Designing a nanobody against serine–tRNA ligase

A helical surface crowded with glutamate, lysine and arginine poses an awkward chemical problem. Opposite charges lie close together, with little hydrophobic surface between them, and a binder must compensate for the water it strips from each polar group. The site considered here, on serine–tRNA ligase from Spirochaetota, is such a surface.

The target sequence, possibly a single domain of the enzyme: MTFSEKIKNIVNTGLDTSKDILAKAGEKAQQWGEMGVLKVEIVQLRSQAEKMTARLGAEVYEVLVEKGQKTVSRETPAVREILEKISELEKSVQEKEAQFRKLGGKEEDLNKA

The starting nanobody: QVQLQESGGGLVQPGGSLRLSCAASGFDFNLFGMNWVRQAPGEGREWVSSISSSGKYTYYADSVKGRFTIARDNVKNTLYLLMDSLKSDDTAVYYCARSEHASERDISRFDSWGQGTQVTVSS

The two are predicted to dock like this:
Amino acid sequence: MTFSEKIKNIVNTGLDTSKDILAKAGEKAQQWGEMGVLKVEIVQLRSQAEKMTARLGAEVYEVLVEKGQKTVSRETPAVREILEKISELEKSVQEKEAQFRKLGGKEEDLNKA
Amino acid sequence: QVQLQESGGGLVQPGGSLRLSCAASGFDFNLFGMNWVRQAPGEGREWVSSISSSGKYTYYADSVKGRFTIARDNVKNTLYLLMDSLKSDDTAVYYCARSEHASERDISRFDSWGQGTQVTVSS
């Protein structure tokens, strides 16, 4: 197993585990109303974006180091797919954060869990 | 626990249509590429189609281009394969499988698999 494969496995295992934990948090948040749901959604999307950024790093390392290619670009197929998803997640985070602030939510509320 | 469950298979006449579904749970479906792979009786597994995590990029084996359509619903965590103009050569068990990205066509690198659904095309 190559180094990039090991890192991708760690990230994917974390994504698998996070899904179960966040599903349980989502059930509780529905009890707390719209602000609670938004908080869980924002935390989830931020976590997904961070893990996808880690996957991007592992992919770039594979291309440049393990496969020995001299360059990587935004058109490298796996990189292109990951960048598209990260951009989508960032837009979703920004929209949910705006809704959260409109309801009176503050950034420290998101960081404390 | 990653779980993939195919459905929608059945018996159909040549020229007919079927829609396969794959219900996904236990992971962030929207972050992974998804794939259809088939296995005809007595044969190895054959890659059929792939779709990127966002759904923007799709890929098809030459044998199914123009007849099959891959789609996903990231809200319902479901992968689809819409099969039109079915031929006897399409008879196989159809599997859904997870990958990190859709451009990955190496079946040995798909990391999670469903149990399969039988599609039979006979006159």

All structures and binding effects described here come from computation rather than measurement. Residues are numbered sequentially along each chain, not by an antibody scheme. Target residues are marked "target", and all others belong to the nanobody, whose binding loops are CDR1, CDR2 and CDR3. Each trial is built from and compared with the incumbent, the best design so far.

Trial 1. Problem: In CDR2, Lys56 forms a salt bridge with target Glu84, and Tyr57 rests against target Arg80 and Glu81. What follows from p.Lys56Arg with p.Tyr57Trp? Solution: Predicted binding is greatly reduced, and the starting design stays. No reliable complex emerges. Charge and aromatic character are preserved, so the larger size of either replacement may be responsible.

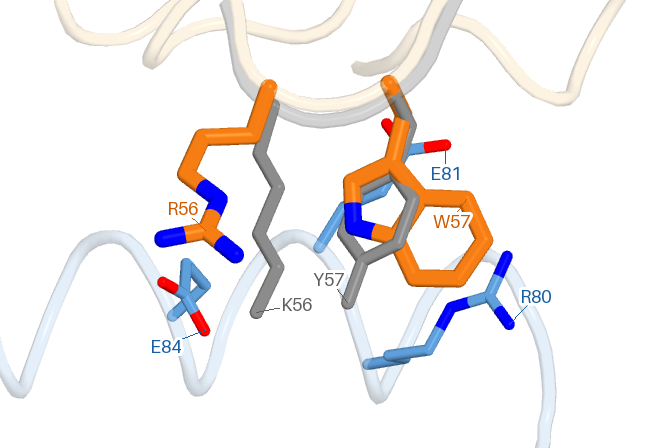
The swaps p.Lys56Arg and p.Tyr57Trp beside target Arg80, Glu81 and Glu84, with old side chains gray, new ones orange and target residues blue. Here and below, any dashes link polar atoms that lie close in one sampled model; the description keeps to bonds found in a majority of the models.

Trial 2. Problem: Gly26 in CDR1 grazes target Asp16 and Lys19, while Ser52 in CDR2 sits against target Glu81. How do p.Gly26Glu and p.Ser52Arg fare? Solution: The pair is predicted to be very harmful and is dropped. The nanobody's placement becomes uncertain. Arginine complements glutamate in charge, but may not fit where serine does.

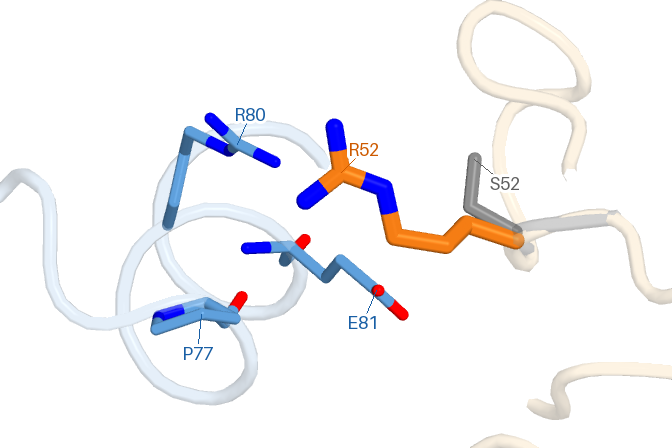
The swap p.Ser52Arg with target Pro77, Arg80 and Glu81.

Trial 3. Problem: Ser54 in CDR2 only brushes target Glu84, Lys85 and Glu88, and His101 in CDR3 leans on target Ala78 and Glu81. What do p.Ser54Leu and p.His101Gln do? Solution: They give a much poorer predicted binder and are discarded. Without a trustworthy bound structure, the contacts cannot explain the loss.

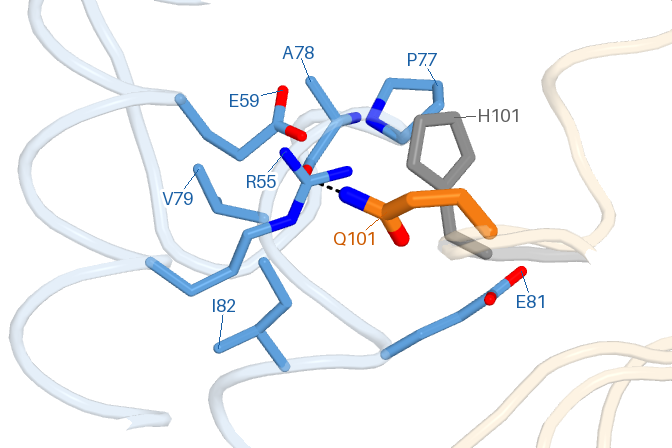
The swap p.His101Gln among target Glu59, Ala78 and Glu81.

Trial 4. Problem: Ser52 contacts target Glu81. What is the effect of p.Ser52Thr alone? Solution: It is predicted to weaken binding sharply, so serine stays. No dependable arrangement is found. Threonine keeps the hydroxyl and adds only a methyl group, which suggests a tight space, consistent with the arginine result.

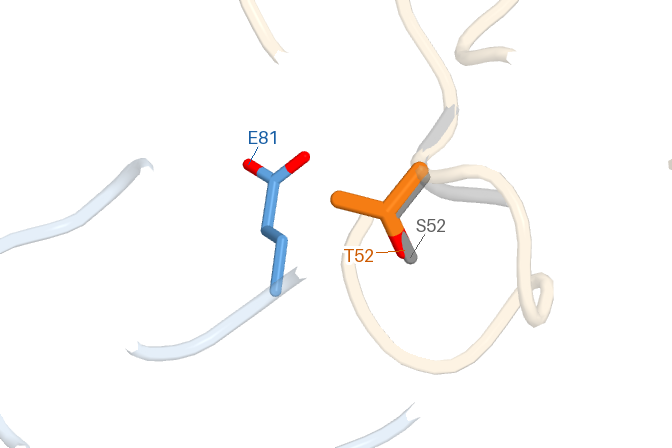
The swap p.Ser52Thr next to target Glu81.

Trial 5. Problem: Ser53 in CDR2 lightly touches target Glu81 and Lys85, and the backbone of Ala102 in CDR3 hydrogen-bonds to target Glu81. What happens with p.Ser53Phe and p.Ala102Gly? Solution: The combination is computed to be highly unfavorable and is set aside. Its contacts are unresolved. The ring might crowd the interface, or glycine might loosen the loop.

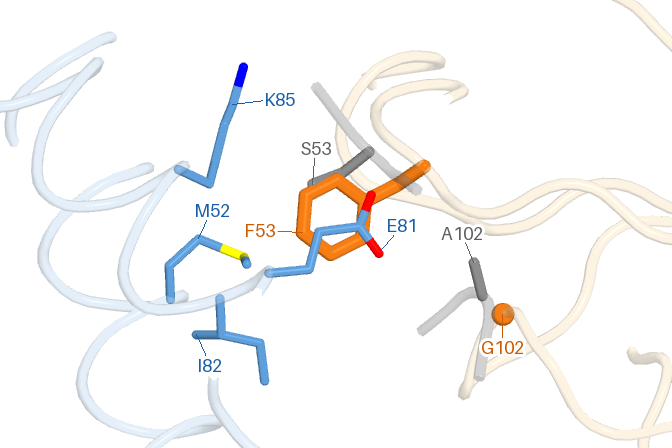
The swaps p.Ser53Phe and p.Ala102Gly near target Met52, Glu81, Ile82 and Lys85.

Trial 6. Problem: Asp28 in CDR1 lies against target Lys19 and Gln48, while Ser54 skims target Glu84, Lys85 and Glu88. How does p.Asp28Ser with p.Ser54Gln compare? Solution: Predicted binding is much reduced, and the incumbent stands. The complex is poorly defined. Losing an acid near lysine could matter, as could the longer side chain at 54.

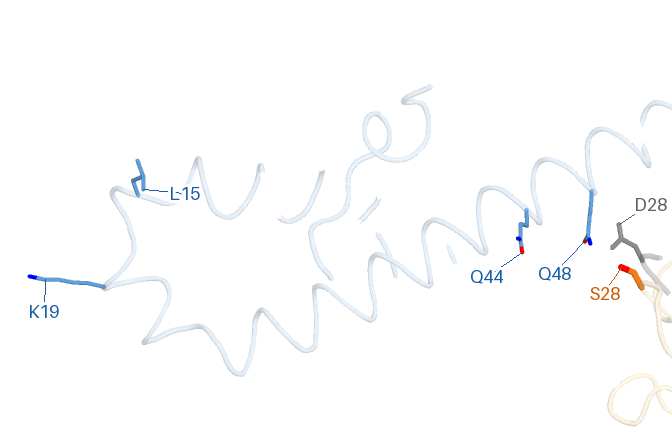
The swap p.Asp28Ser with target Lys19 and Gln48.

Trial 7. Problem: Tyr59 in CDR2 hydrogen-bonds to target Arg80. What does p.Tyr59Leu do? Solution: This swap is predicted to be very harmful, and tyrosine is retained. The variant finds no convincing position. Leucine's side chain cannot form a hydrogen bond, a plausible cause, although the ring is lost too.

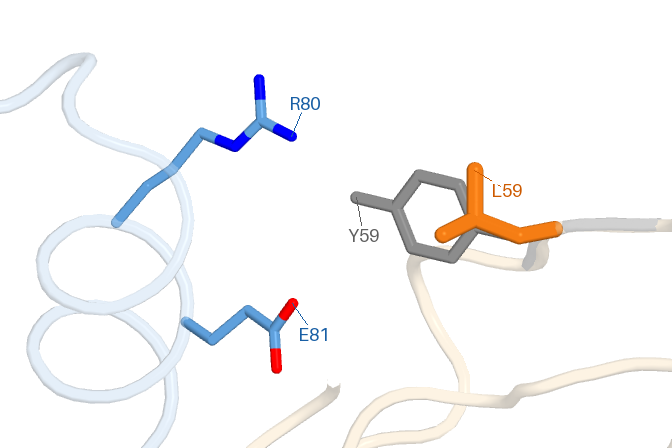
The swap p.Tyr59Leu beside target Arg80 and Glu81.

Trial 8. Problem: Asp28 meets target Lys19 and Gln48, and the Ala102 backbone bonds to target Glu81. What comes of p.Asp28Val plus p.Ala102His? Solution: The result is a far poorer predicted binder, and neither swap is kept. With no credible complex to inspect, lost charge at 28 and added bulk at 102 both remain possible causes.

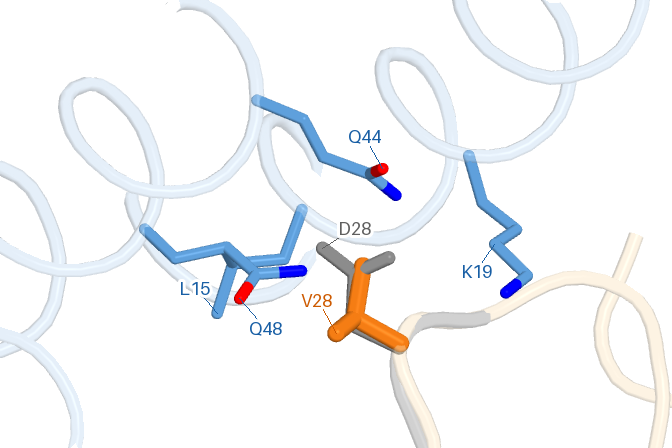
The swap p.Asp28Val near target Leu15, Lys19 and Gln48.

Trial 9. Problem: Gly26 just reaches target Asp16 and Lys19, and Tyr59 hydrogen-bonds to target Arg80. How do p.Gly26Glu and p.Tyr59Phe perform? Solution: They are predicted to weaken binding greatly and are rejected. The binding geometry is uncertain. A need for the tyrosine hydroxyl would fit both replacements at 59, but Glu26 also appears in trial 2 and may contribute.

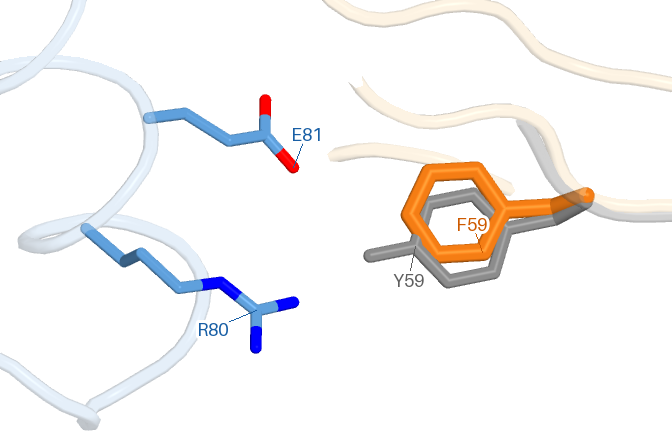
The swap p.Tyr59Phe with target Arg80 and Glu81.

Trial 10. Problem: Glu100 in CDR3 touches target Lys8, hydrogen-bonds to target Asn12 and, through its backbone, to target Arg55, and lies near the like-charged target Glu59. The Ala102 backbone bonds to target Glu81. What about p.Glu100Ala with p.Ala102Tyr? Solution: The pair is computed to be strongly unfavorable and is dropped. No clear bound structure results. Any relief of repulsion is perhaps outweighed by lost contacts or by tyrosine's bulk.

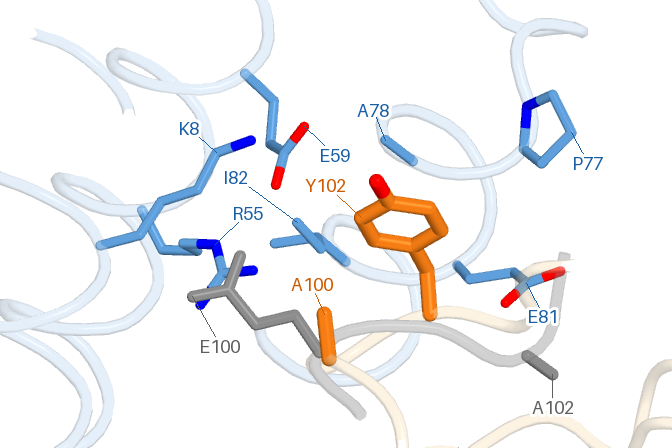
The swaps p.Glu100Ala and p.Ala102Tyr among target Lys8, Arg55, Glu59 and Glu81.

Trial 11. Problem: Phe32 in CDR1 rests on target Asn12 and Leu15. What follows from p.Phe32His? Solution: Predicted binding is severely reduced, leaving the incumbent in place. The new contacts cannot be read reliably. Histidine may give up hydrophobic packing without supplying a strong polar interaction in return.

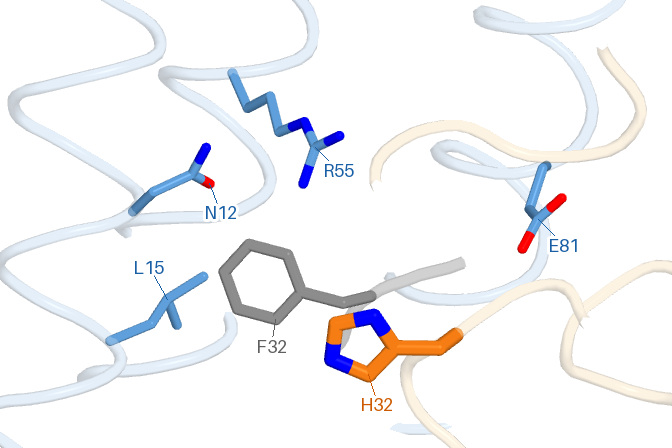
The swap p.Phe32His near target Asn12, Leu15 and Arg55.

Trial 12. Problem: His101 lies against target Ala78 and Glu81. What does p.His101Ser do? Solution: Predicted binding is improved, and this variant becomes the incumbent. Ser101 hydrogen-bonds to target Glu81, probably because its small hydroxyl can approach the carboxylate well. Elsewhere, Asp28 gains a hydrogen bond to target Gln48, while the Glu100 backbone loses its bond to target Arg55.

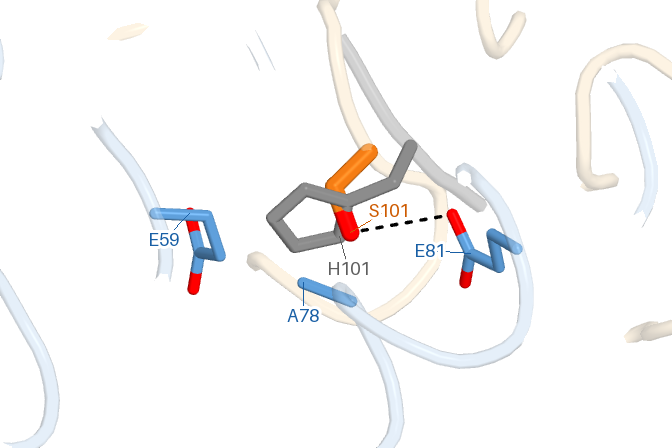
The swap p.His101Ser beside target Glu59, Ala78 and Glu81.

Trial 13. Problem: Leu31 in CDR1 nestles among target Leu15, Gln48, Met52, Lys85 and Leu89, its backbone bonded to target Arg55. Tyr57 covers target Arg80 and Glu81. How do p.Leu31Thr and p.Tyr57Gln fare? Solution: They are predicted to be very harmful and are not adopted. The nanobody has no well-defined placement. Both swaps remove nonpolar surface, so either could undermine packing.

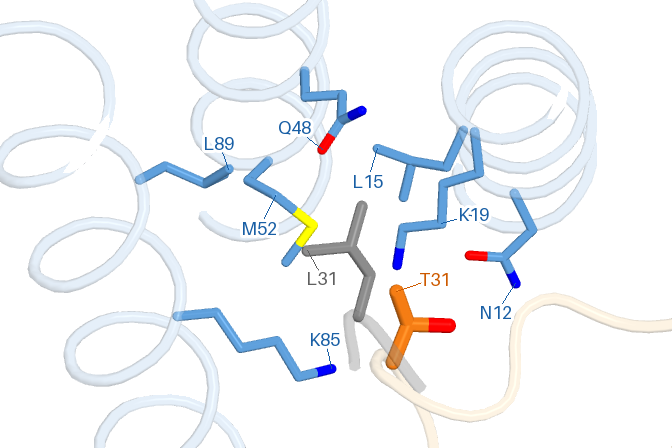
The swap p.Leu31Thr among target Leu15, Gln48, Met52, Lys85 and Leu89.

Trial 14. Problem: Ser54 makes glancing contact with target Glu84, Lys85 and Glu88, as Asp111 in CDR3 does with target Asn12. What happens with p.Ser54Thr and p.Asp111Thr? Solution: The pair is predicted to strengthen binding, and both swaps carry forward. Thr54 now packs against those same neighbors, Thr111 still scarcely reaches target Asn12, and Ser101 gains contact with target Ala78. The added methyl at 54 probably fills a gap, though removing the charge at 111 may also count.

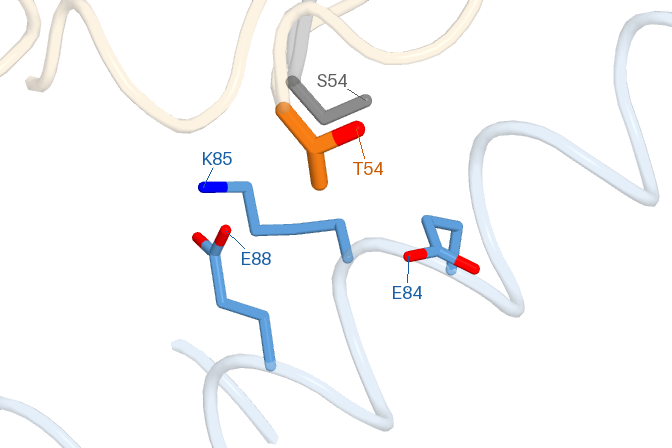
The swap p.Ser54Thr with target Glu84, Lys85 and Glu88.

Trial 15. Problem: Thr54 sits against target Glu84, Lys85 and Glu88, while Ser101 touches target Ala78 and bonds to target Glu81. What do p.Thr54Ser and p.Ser101His produce? Solution: The variant is a poorer predicted binder, so the incumbent holds. Ser54 makes only faint contact, and His101 keeps target Ala78 but hydrogen-bonds to target Glu59 instead. Packing also disappears between Tyr57 and target Glu81 and between Glu100 and target Arg55. The new bond apparently cannot repay these losses.

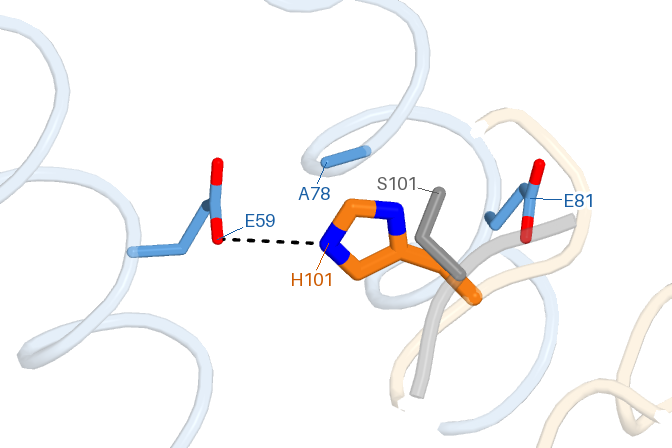
The swap p.Ser101His near target Glu59, Ala78 and Glu81.

Trial 16. Problem: Phe32 contacts target Asn12 and Leu15, and the backbone of Ser103 in CDR3 hydrogen-bonds to target Glu81. How does p.Phe32Gln with p.Ser103Ile compare? Solution: It is computed to be highly unfavorable and is discarded. The modelled complex is unreliable. Glutamine may sacrifice packing as histidine might, or branched isoleucine may disturb the CDR3 backbone.

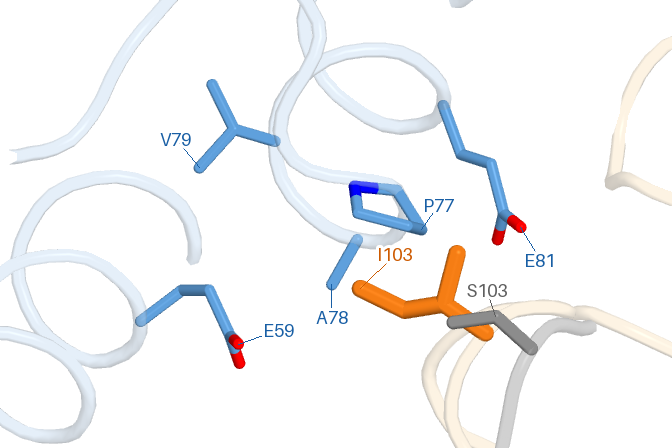
The swap p.Ser103Ile beside target Pro77, Ala78 and Glu81.

Trial 17. Problem: Phe32 contacts target Asn12 and Leu15. Glu100 lies along target Lys8, Asn12 and Arg55, hydrogen-bonding to the asparagine. What comes of p.Phe32Asp with p.Glu100Phe? Solution: Together they are predicted to be helpful, and both enter the incumbent. Asp32 forms a salt bridge with target Arg55, which Phe100 also engages through packing and a backbone hydrogen bond. Asp28 trades its bond to target Gln48 for a salt bridge with target Lys51, and Asn30 bonds to target Gln48. Leu31 exchanges target Leu15 for target Lys51, and Arg98 loses its salt bridge with target Asp16. Charge pairing may supply what histidine and glutamine at 32 cannot, but neither swap is tested alone.

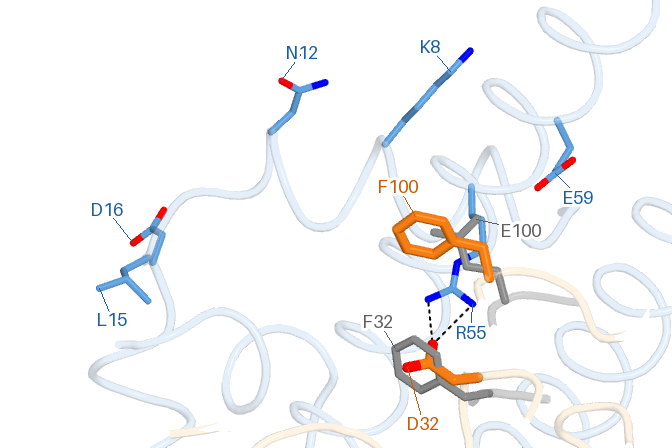
The swaps p.Phe32Asp and p.Glu100Phe among target Asn12, Leu15, Arg55 and Glu59.

Trial 18. Problem: Leu31 fits against target Gln48, Lys51, Met52 and Lys85, and its backbone bonds to target Arg55, the salt-bridge partner of Asp32. What follows from p.Leu31Gln and p.Asp32Trp? Solution: Predicted binding is greatly reduced, and both are dropped. No believable complex forms. Likely causes are a polar amide in leucine's place, the missing negative charge, or both.

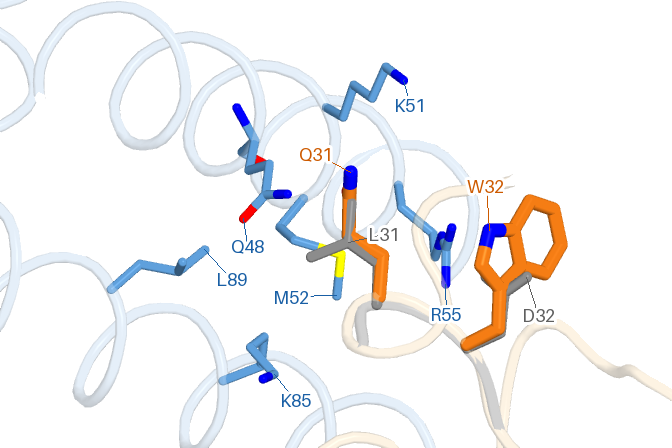
The swaps p.Leu31Gln and p.Asp32Trp with target Gln48, Lys51, Met52 and Arg55.

Trial 19. Problem: Phe100 packs against target Arg55 and bonds to it through the backbone, while Ser101 touches target Ala78 and bonds to target Glu81. How do p.Phe100Leu and p.Ser101His fare? Solution: Predicted binding is essentially unchanged, and the incumbent remains. Leu100 preserves the interactions with target Arg55 and reaches target Lys8. His101 retains target Ala78 but lacks the hydrogen bond, and Asp28 gains packing against target Gln48. An aromatic ring at 100 seems dispensable, although the swaps could offset each other.

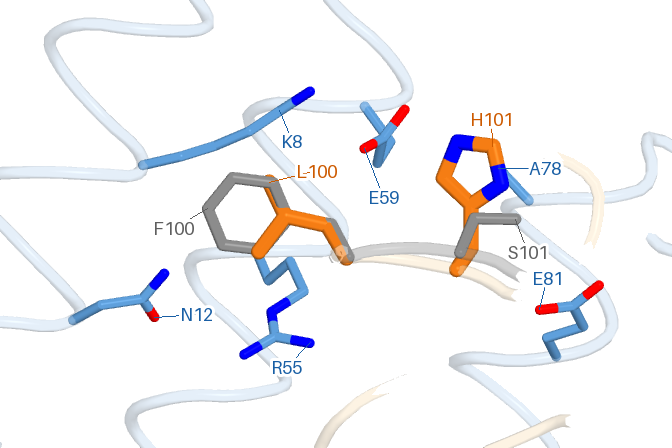
The swaps p.Phe100Leu and p.Ser101His near target Lys8, Arg55, Ala78 and Glu81.

The best design overall comes from trial 17. It carries p.Phe32Asp, p.Ser54Thr, p.Glu100Phe, p.His101Ser and p.Asp111Thr, and is a far better predicted binder than the starting nanobody, with a confidently modelled interface.

Its sequence: QVQLQESGGGLVQPGGSLRLSCAASGFDFNLDGMNWVRQAPGEGREWVSSISSTGKYTYYADSVKGRFTIARDNVKNTLYLLMDSLKSDDTAVYYCARSFSASERDISRFTSWGQGTQVTVSS

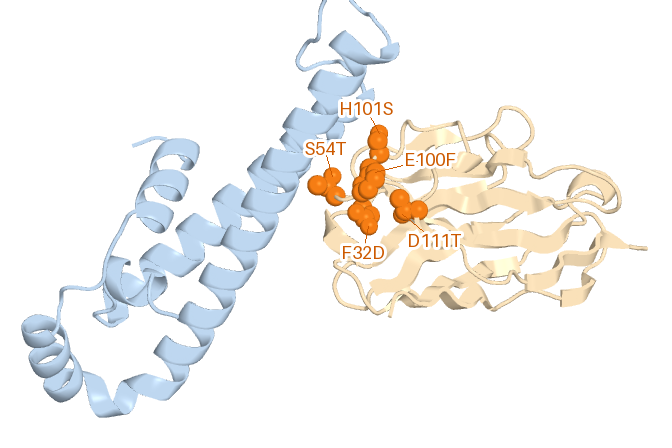
The whole final complex, with the target pale blue, the nanobody pale orange and side chains that differ from the start as orange spheres.

What does this target want from a binder? In CDR1, the predictions favor acids at 28 and 32 facing target Lys51 and Arg55. Between them, Asn30 hydrogen-bonds to target Gln48 and Lys85, and hydrophobic Leu31 covers target Met52. Alongside Asp32, they favor a sizeable nonpolar residue at 100 against target Arg55, either phenylalanine or possibly leucine.

Around target Glu81, the predictions favor small residues: Ser52 for close packing, Ser101 for its hydrogen bond, and Ala102 and Ser103 for backbone bonds. Along the same stretch, they favor Thr54 against target Glu84, Lys85 and Glu88, Lys56 paired with target Glu84, and tyrosines at 57 and 59 meeting target Arg80 and Glu81.

The clearest swaps to avoid, each predicted to be very harmful alone, are threonine at 52, leucine at 59 and histidine at 32. Bulk at 53, 102 or 103, polar replacements for Leu31 and removal of the acid at 28 also look risky, though that evidence comes only from paired swaps.